# Designing a minibinder for a Flavobacterium transporter

How can one small protein satisfy both greasy strands and polar loops? This site on a Flavobacterium transporter presents both: hydrophobic side chains that favor burial, and polar groups that need new hydrogen-bond partners when water is displaced.

Target sequence: MMTNKFTKIAIVLVMITQMSYGQWNKGKGNGYYKLAASSLVADEHFTSAKEKDPNITRGNFVVSAYGEYGISDKIDLIAYVPLLARVYQNKQVSGKTGNTISDGEAVNSIGDIDLGIRYGILKNDLIALSGTLKLGLPTGKKSGGTDGSLQTGDGEFNQLLQLDLGVPFKISGHNWYGKIYSGFNNRNNGFSDEYHFGGEIGSKFYDKVFIALKSSNVRSFNNGNLVGTGQGIFANNVEYTNLGLEAAYYISTKFGVSLNYTEILSGKITYAAPTYSAGLFLDIQ

The 92-residue starting minibinder: DDDDDYFYTDDDPEQKRENRKLLMKFLKIMIEMLEYLLKHSNPDDIPEFLRSFLKILLEFFKIILEFLEKIDEKDEERYKKNGPPTRKKKRR

The two are predicted to dock like this:
Amino acid sequence: MMTNKFTKIAIVLVMITQMSYGQWNKGKGNGYYKLAASSLVADEHFTSAKEKDPNITRGNFVVSAYGEYGISDKIDLIAYVPLLARVYQNKQVSGKTGNTISDGEAVNSIGDIDLGIRYGILKNDLIALSGTLKLGLPTGKKSGGTDGSLQTGDGEFNQLLQLDLGVPFKISGHNWYGKIYSGFNNRNNGFSDEYHFGGEIGSKFYDKVFIALKSSNVRSFNNGNLVGTGQGIFANNVEYTNLGLEAAYYISTKFGVSLNYTEILSGKITYAAPTYSAGLFLDIQ
Amino acid sequence: DDDDDYFYTDDDPEQKRENRKLLMKFLKIMIEMLEYLLKHSNPDDIPEFLRSFLKILLEFFKIILEFLEKIDEKDEERYKKNGPPTRKKKRR
């Protein structure tokens, strides 16, 4: 049985691990590679009515590898590999009787792998326009725990087609960029298709400190064919708006450390908790 | 009164220990792999900047593992002595 927890986690981690100020093609032979750990612990969720409601404590911990590589000046390869994904829920004890309602459980495995290709459609001094096809592979566990709800993958084959428009600009001698994106995610195994959109603004100060503010949005087309299941089973039809902050420090010209914080501002059929992430990266130019 | 039917506690110290132990196991594996690579690789086969990065990464992992091992040792002693803490959490 699929829940919305893994769709939320995969989407949030992709946003957090998609570090590249400027969001332009890498250039032939160049790349960005990151090893990161992220943690989300939730004791609330957004209902289908977009209200926060308490829930049993669940957590997701992921160690992931992310990479972008320019195979040519207009084509980049992108990969996201959740090398270790742990999804757990805490033991639950009745406040009325003191009896154990359920034992704590966990699932540990590789998560769903994303593979992508970015094509640079247009670049000039004013804008950069690119298109990305990203395939989400059902390599994680789609069912785990006693009731099947602990998952490290959504059991879907996701095909996201996305356009990104980036604009470089300067403020007080510092190079900044802004980016917006819009995309369509097709799914094959009964989940609804999705519309993705968002934006990012960031700058690298003094060639040392990168800071970016990001927003990611997912909306459901509500066109899936899963019916007759309880409220939490509609992890199909997740919606959210989040806001994230990344701060990175270049220890050298090629490598550094990164911290990410992402907060979900509103949502539907998803957990209501922030994600914290930290990573080490190589930026080969 | 309806809210009382959803009343529960879900603090789980054993889950916290298992989370930490998994991270420690992962770090140990990564440290072993990095040490093996750095010891047995031909210095001419790895660019100097990459070798430097791997050394820094190795030391970073060692520091984190040592920290987690200290926390784990202290929690094991407390858990044996005191047992898990209990708290209540209201559910709607």

Every structure and binding verdict here comes from computation rather than experiment. Each mutant is built on the running best and compared with it. Residues belong to the binder unless marked as the target's.

## The strands and the helical face

Problem: F7, in the first strand, packs against target G95 and shares a backbone hydrogen bond with it. Say we introduce F7→Q. Gain, loss, or no real change?

Solution: A predicted loss. Q7 only grazes target V93, and both earlier contacts disappear, though that alone may not explain the result.

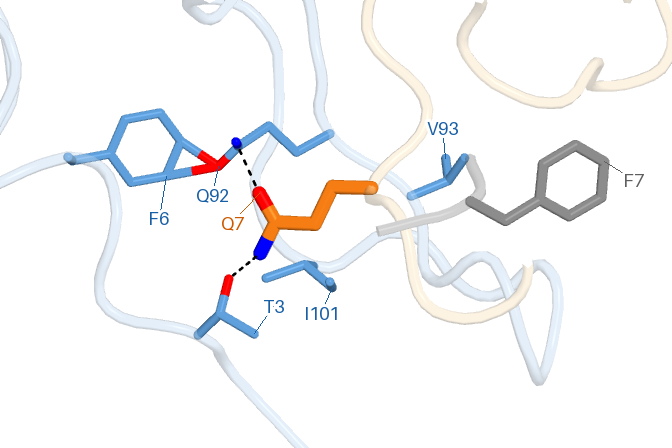
F7→Q near target Q92, V93 and I101, with the old binder overlaid on the new pose (old side chain gray, new orange, target residues blue). The close-ups each come from a single predicted structure, whose polar contacts are dashed; the description keeps to bonds found in a majority of the models.

Problem: Q15 hydrogen-bonds to target R86 and the backbones of target Q89 and E105, and rests against target Y88. I56 touches target F255. Is Q15→L + I56→V predicted to improve on the running best?

Solution: No, it is a large step backward, with no reliable bound model. Leucine cannot make glutamine's side-chain hydrogen bonds, and valine shortens a hydrophobic contact. Either could be responsible.

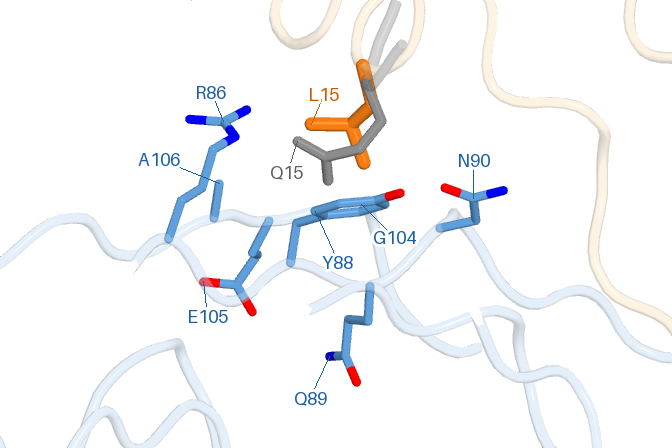
Q15→L among target R86, Y88, Q89 and E105.

Problem: The terminal R92 just brushes target P54. True or false: R92→M would cost some binding.

Solution: False; predicted binding is retained. M92 finds no lasting partner, suggesting this side chain matters little. The pose shifts, and Y6 replaces F7 against target G95. The starting design remains the running best.

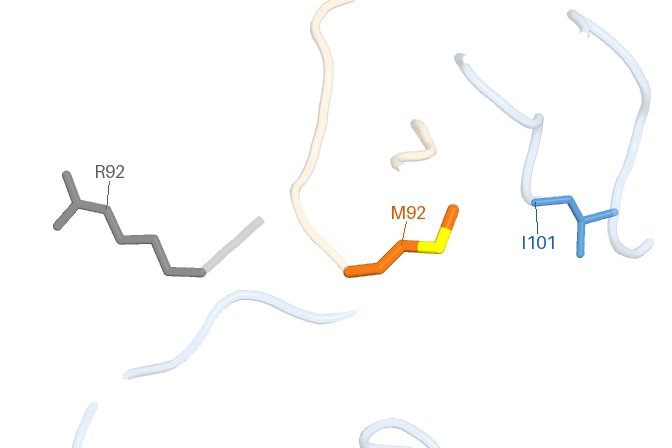
R92→M with target I101, the old binder overlaid on the new pose.

Problem: N19 contacts target R86 and Y88, and L22 meets target L84, R86 and N108. F26 covers target V63 and L84, and F61 touches target L35. Should N19→D + L22→Y + F26→S + F61→D be considered a gain-of-binding mutant?

Solution: No, predicted binding falls sharply, and the binder's placement becomes uncertain. Trading two phenylalanines for small polar residues plausibly strips away hydrophobic packing, although no substitution is tested alone.

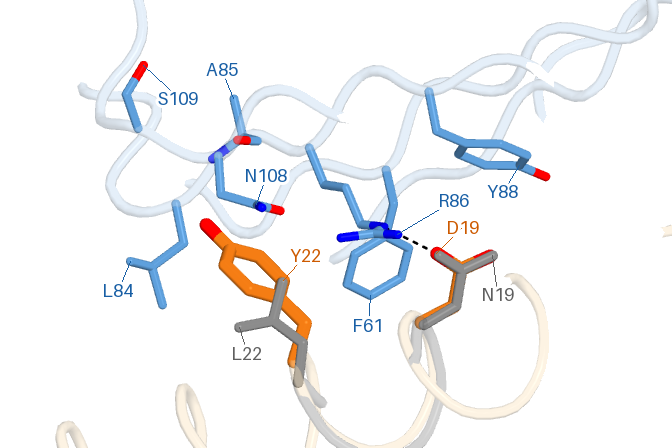
L22→Y and N19→D near target L84, R86, Y88 and N108.

Problem: F7 lies against target G95, while E18 skims target R86. Might F7→K + E18→D be expected to bind more poorly?

Solution: No; predicted binding is similar, and the mutant is not kept. K7 still touches target G95, and D18 preserves the negative charge near target R86. The shifted pose loses backbone hydrogen bonds at positions 7 and 9, so these appear dispensable here.

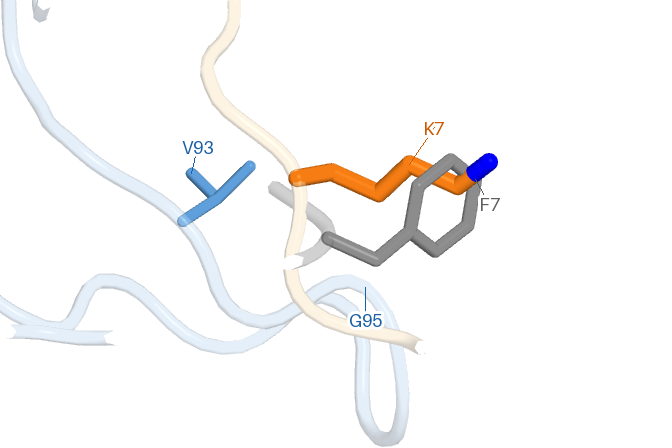
F7→K beside target V93 and G95.

Problem: E18 makes only glancing contact with target R86. What's the binding verdict on E18→W?

Solution: Unfavorable: much weaker predicted binding, with no convincing complex. So light a contact does not explain this, though tryptophan's bulk or the lost charge may matter.

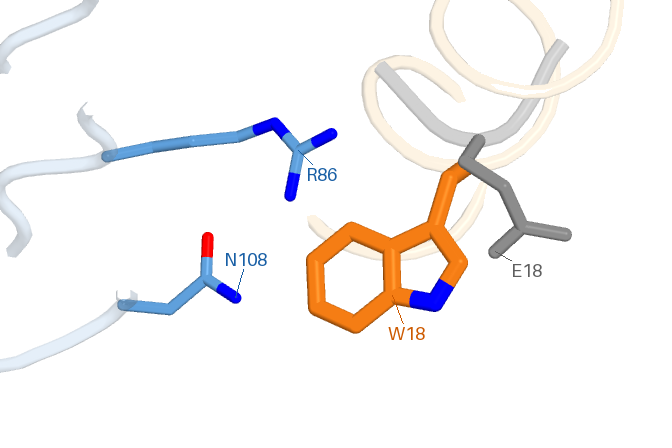
E18→W near target R86 and N108.

Problem: F7 meets target G95, and Y8 meets target N55 and Q92. F26 covers target V63 and L84, and F49 touches target K254 and I284. Say we introduce F7→T + Y8→D + F26→Y + F49→V. Gain, loss, or no real change?

Solution: A large predicted loss, leaving no trustworthy pose. Removing three aromatic rings may weaken several parts of the interface at once.

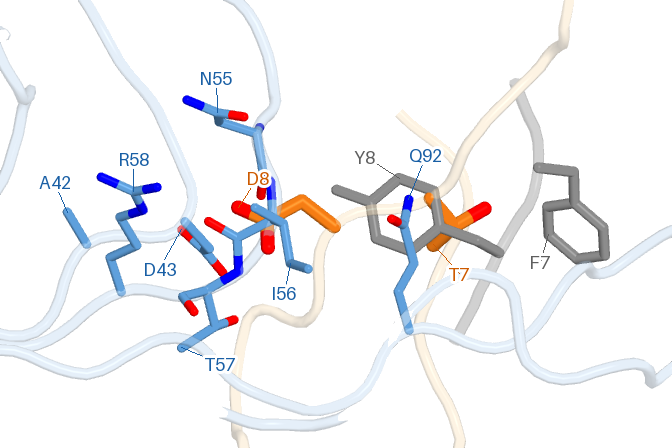
Y8→D and F7→T near target N55, I56 and Q92, with the mutant overlaid on the earlier pose.

## The first helix and the loop before it

Problem: D12 touches target N90 and hydrogen-bonds to the backbone of target K91. N19 hydrogen-bonds to target R86 and leans on target Y88. Is D12→N + N19→T predicted to be an improvement?

Solution: Yes, and it becomes the running best. T19 keeps the hydrogen bond and adds contact with target F61, while N12 only grazes target N90. Threonine's hydroxyl and methyl groups may suit this mixed surface. Credit is uncertain, however, since two residues change and the pose shifts, shedding first-strand hydrogen bonds.

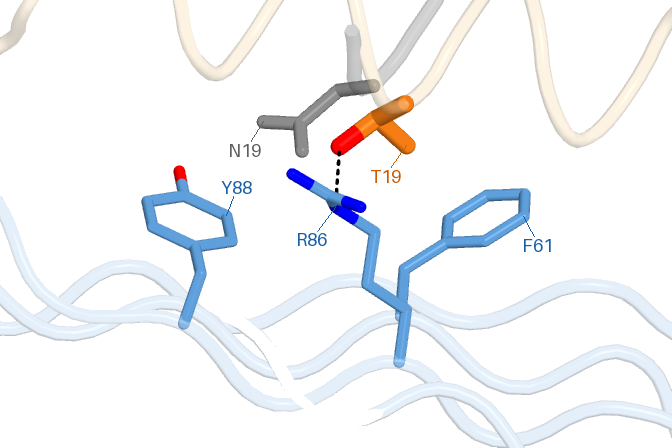
N19→T beside target F61, R86 and Y88.

Problem: Y6 lightly touches target S94, G95 and I101, and L23 rests on target F61. True or false: Y6→H + L23→R would cost some binding.

Solution: True; the predicted loss is large, and no dependable pose emerges. Burying arginine's charge against a hydrophobic strand is a likely cause, though H6 may contribute.

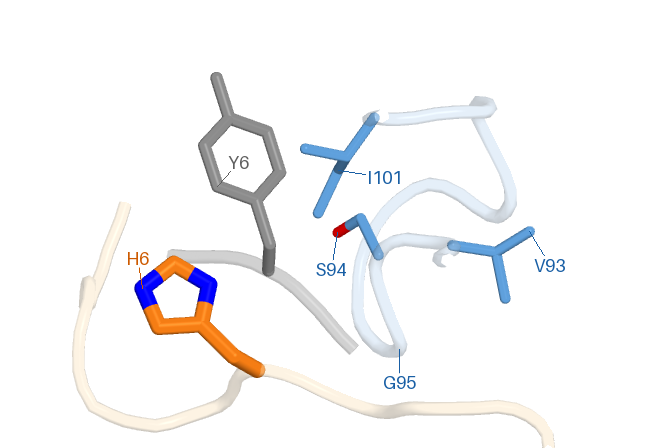
Y6→H near target S94, G95 and I101.

Problem: L23 sits against target F61. Should L23→F be considered a gain-of-binding mutant?

Solution: Yes, it gains predicted binding and is carried forward. F23 reaches both target F61 and V63, and F49 picks up contact with target K254. The larger, flat side chain probably covers the hydrophobic patch more fully.

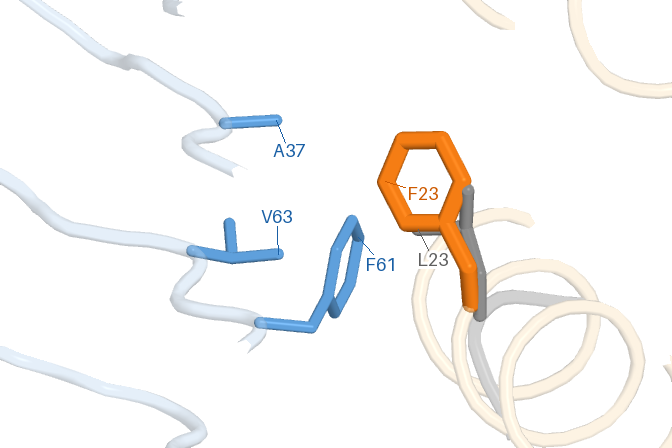
L23→F beside target A37, F61 and V63.

## Along the target's loops

Problem: Y8 contacts target N55, I56 and Q92, and F60 touches target I251 and L280. R87 and K89 currently lack steady partners. Might Y8→V + F60→W + R87→Y + K89→L bind more poorly?

Solution: No; binding is expected to be similar, so the running best stands. V8 keeps only packing with target I56, while W60 adds target V257, Y87 skims target K91 and L89 meets target V93. Gains and losses may cancel.

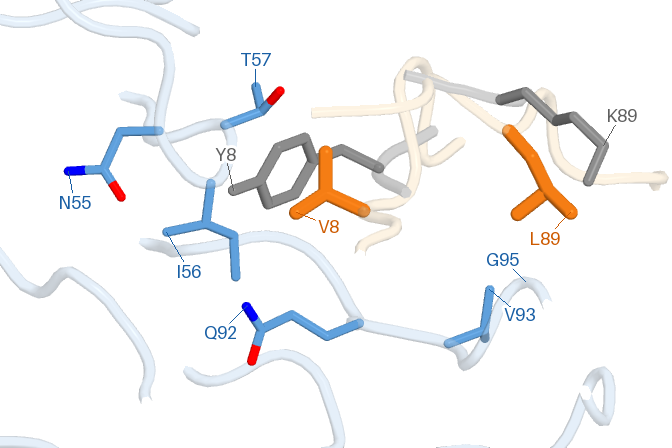
Y8→V and K89→L near target N55, I56, Q92 and V93.

Problem: T9 now barely reaches target T57 and N90, and D10 has no stable contact. What's the verdict on T9→V + D10→I?

Solution: Favorable: stronger predicted binding, and both substitutions are kept. V9 nestles against target Q92 and I101, and I10 forms a backbone hydrogen bond with target V93. In the second strand, R87 gains a salt bridge to target D43. Valine and isoleucine favor extended backbones, which may help this segment pair with the target.

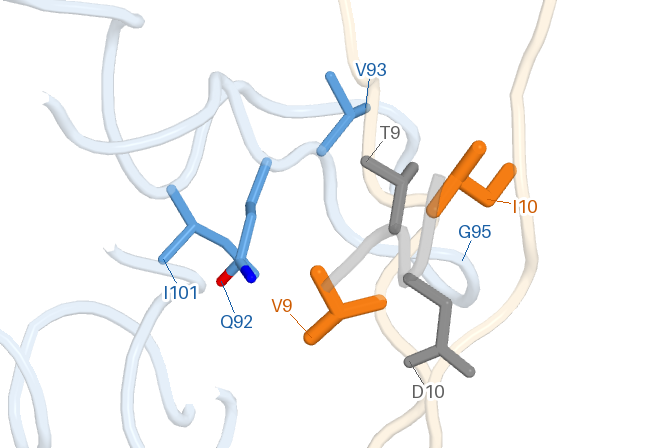
T9→V and D10→I near target Q92, V93 and I101, with the old binder overlaid on the new pose.

## The aromatic residues of both helices

Problem: F23 covers target F61 and V63, and F26 covers target V63 and L84. R87 bonds to target D43 and T57, while R91 brushes target M2, F6 and P54. Say we introduce F23→W + F26→L + R87→H + R91→V. Gain, loss, or no real change?

Solution: A large predicted loss. W23 adds target A37, but L26 scarcely reaches target L84, H87 loses both partners, and V91 only grazes target K5. Thinner packing and the missing salt bridge may outweigh anything the bigger ring offers.

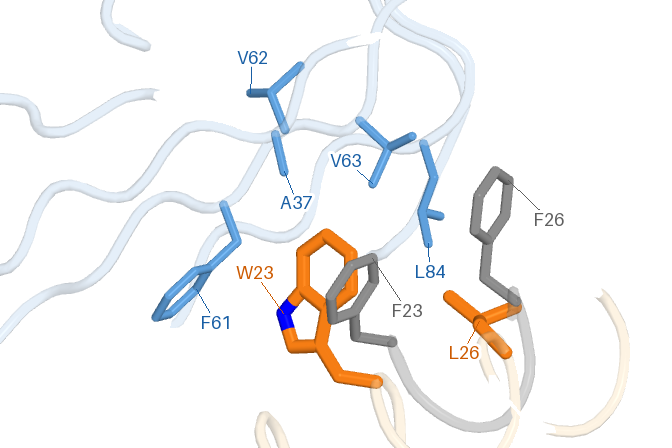
F23→W and F26→L against target A37, F61, V63 and L84.

Problem: F26 touches target V63 and L84, and F53 touches target F255 and L282. Is F26→Y + F53→H predicted to improve on the running best?

Solution: No, it is roughly equal and is not kept. Y26 retains target L84, H53 retains target L282, and L57 gains target L35. Keeping rings at both positions may preserve enough packing despite the added polarity.

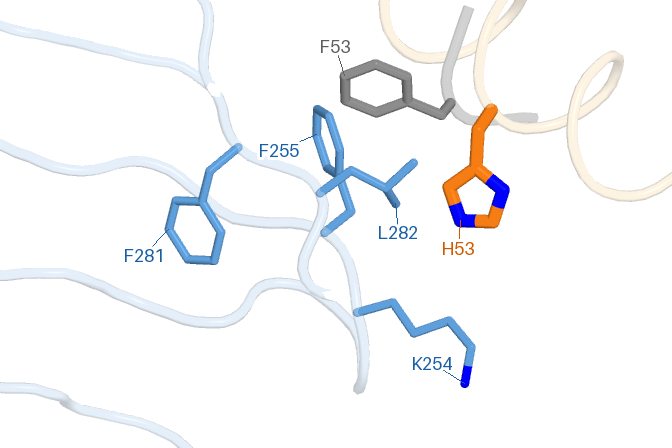
F53→H near target F255 and L282.

Problem: F7 now contacts target M2 and I101. In the second helix, F49 meets target I284, S52 has no steady partner, and L57 touches target L280. True or false: F7→I + F49→Y + S52→D + L57→A would cost some binding.

Solution: False; it gains predicted binding and is kept. Y49 spans target K254 and I284, and D52 meets target F255, while I7 makes no lasting contact. A57 hardly touches target L280, which F53 and F61 now reach. Alanine may let those rings settle closer, but no single substitution can claim the gain.

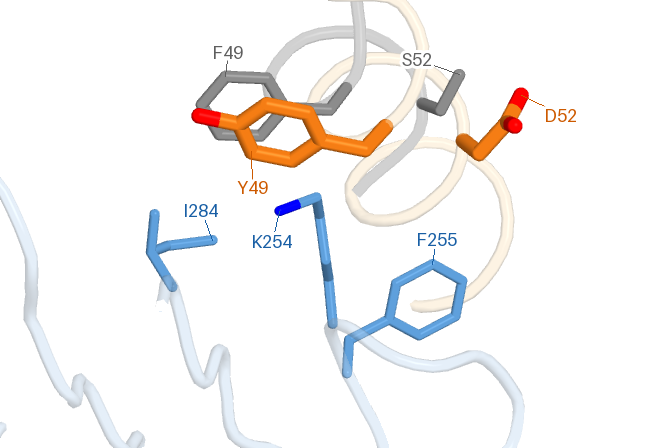
F49→Y and S52→D beside target K254, F255 and I284.

## The whole interface

The overall best design carries F7→I + T9→V + D10→I + D12→N + N19→T + L23→F + F49→Y + S52→D + L57→A. It is predicted to bind far better than the start, with a confidently modelled interface.

Final sequence: DDDDDYIYVIDNPEQKRETRKLFMKFLKIMIEMLEYLLKHSNPDDIPEYLRDFLKIALEFFKIILEFLEKIDEKDEERYKKNGPPTRKKKRR

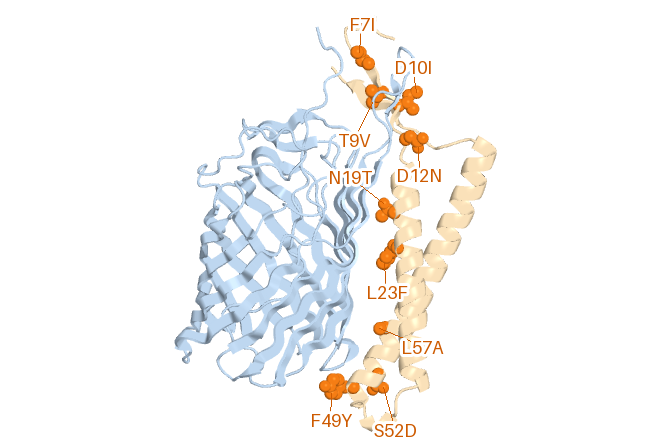
The final complex, with the target pale blue, the binder pale orange and side chains that differ from the start as orange spheres.

The predictions favor broad hydrophobic cover of the target's strands. L22, F23 and F26 lie over target A37, F61, V63 and L84, and phenylalanine at 23 is the only gain traced to a single substitution. Y49, F53, I56, F60 and F61 extend that cover around target F255, L280 and I284.

At the polar edge, they favor neutral hydrogen-bonding side chains, Q15 and T19, facing target R86. Strand-forming residues at 9 and 10 suit backbone pairing near target V93, and positive charges at 87 and 89 complement target D43.

The predictions argue against glutamine at 7 and tryptophan at 18. Less directly, the combined mutants warn against leucine at 15, a charge at 23, and giving up the aromatic ring at 26.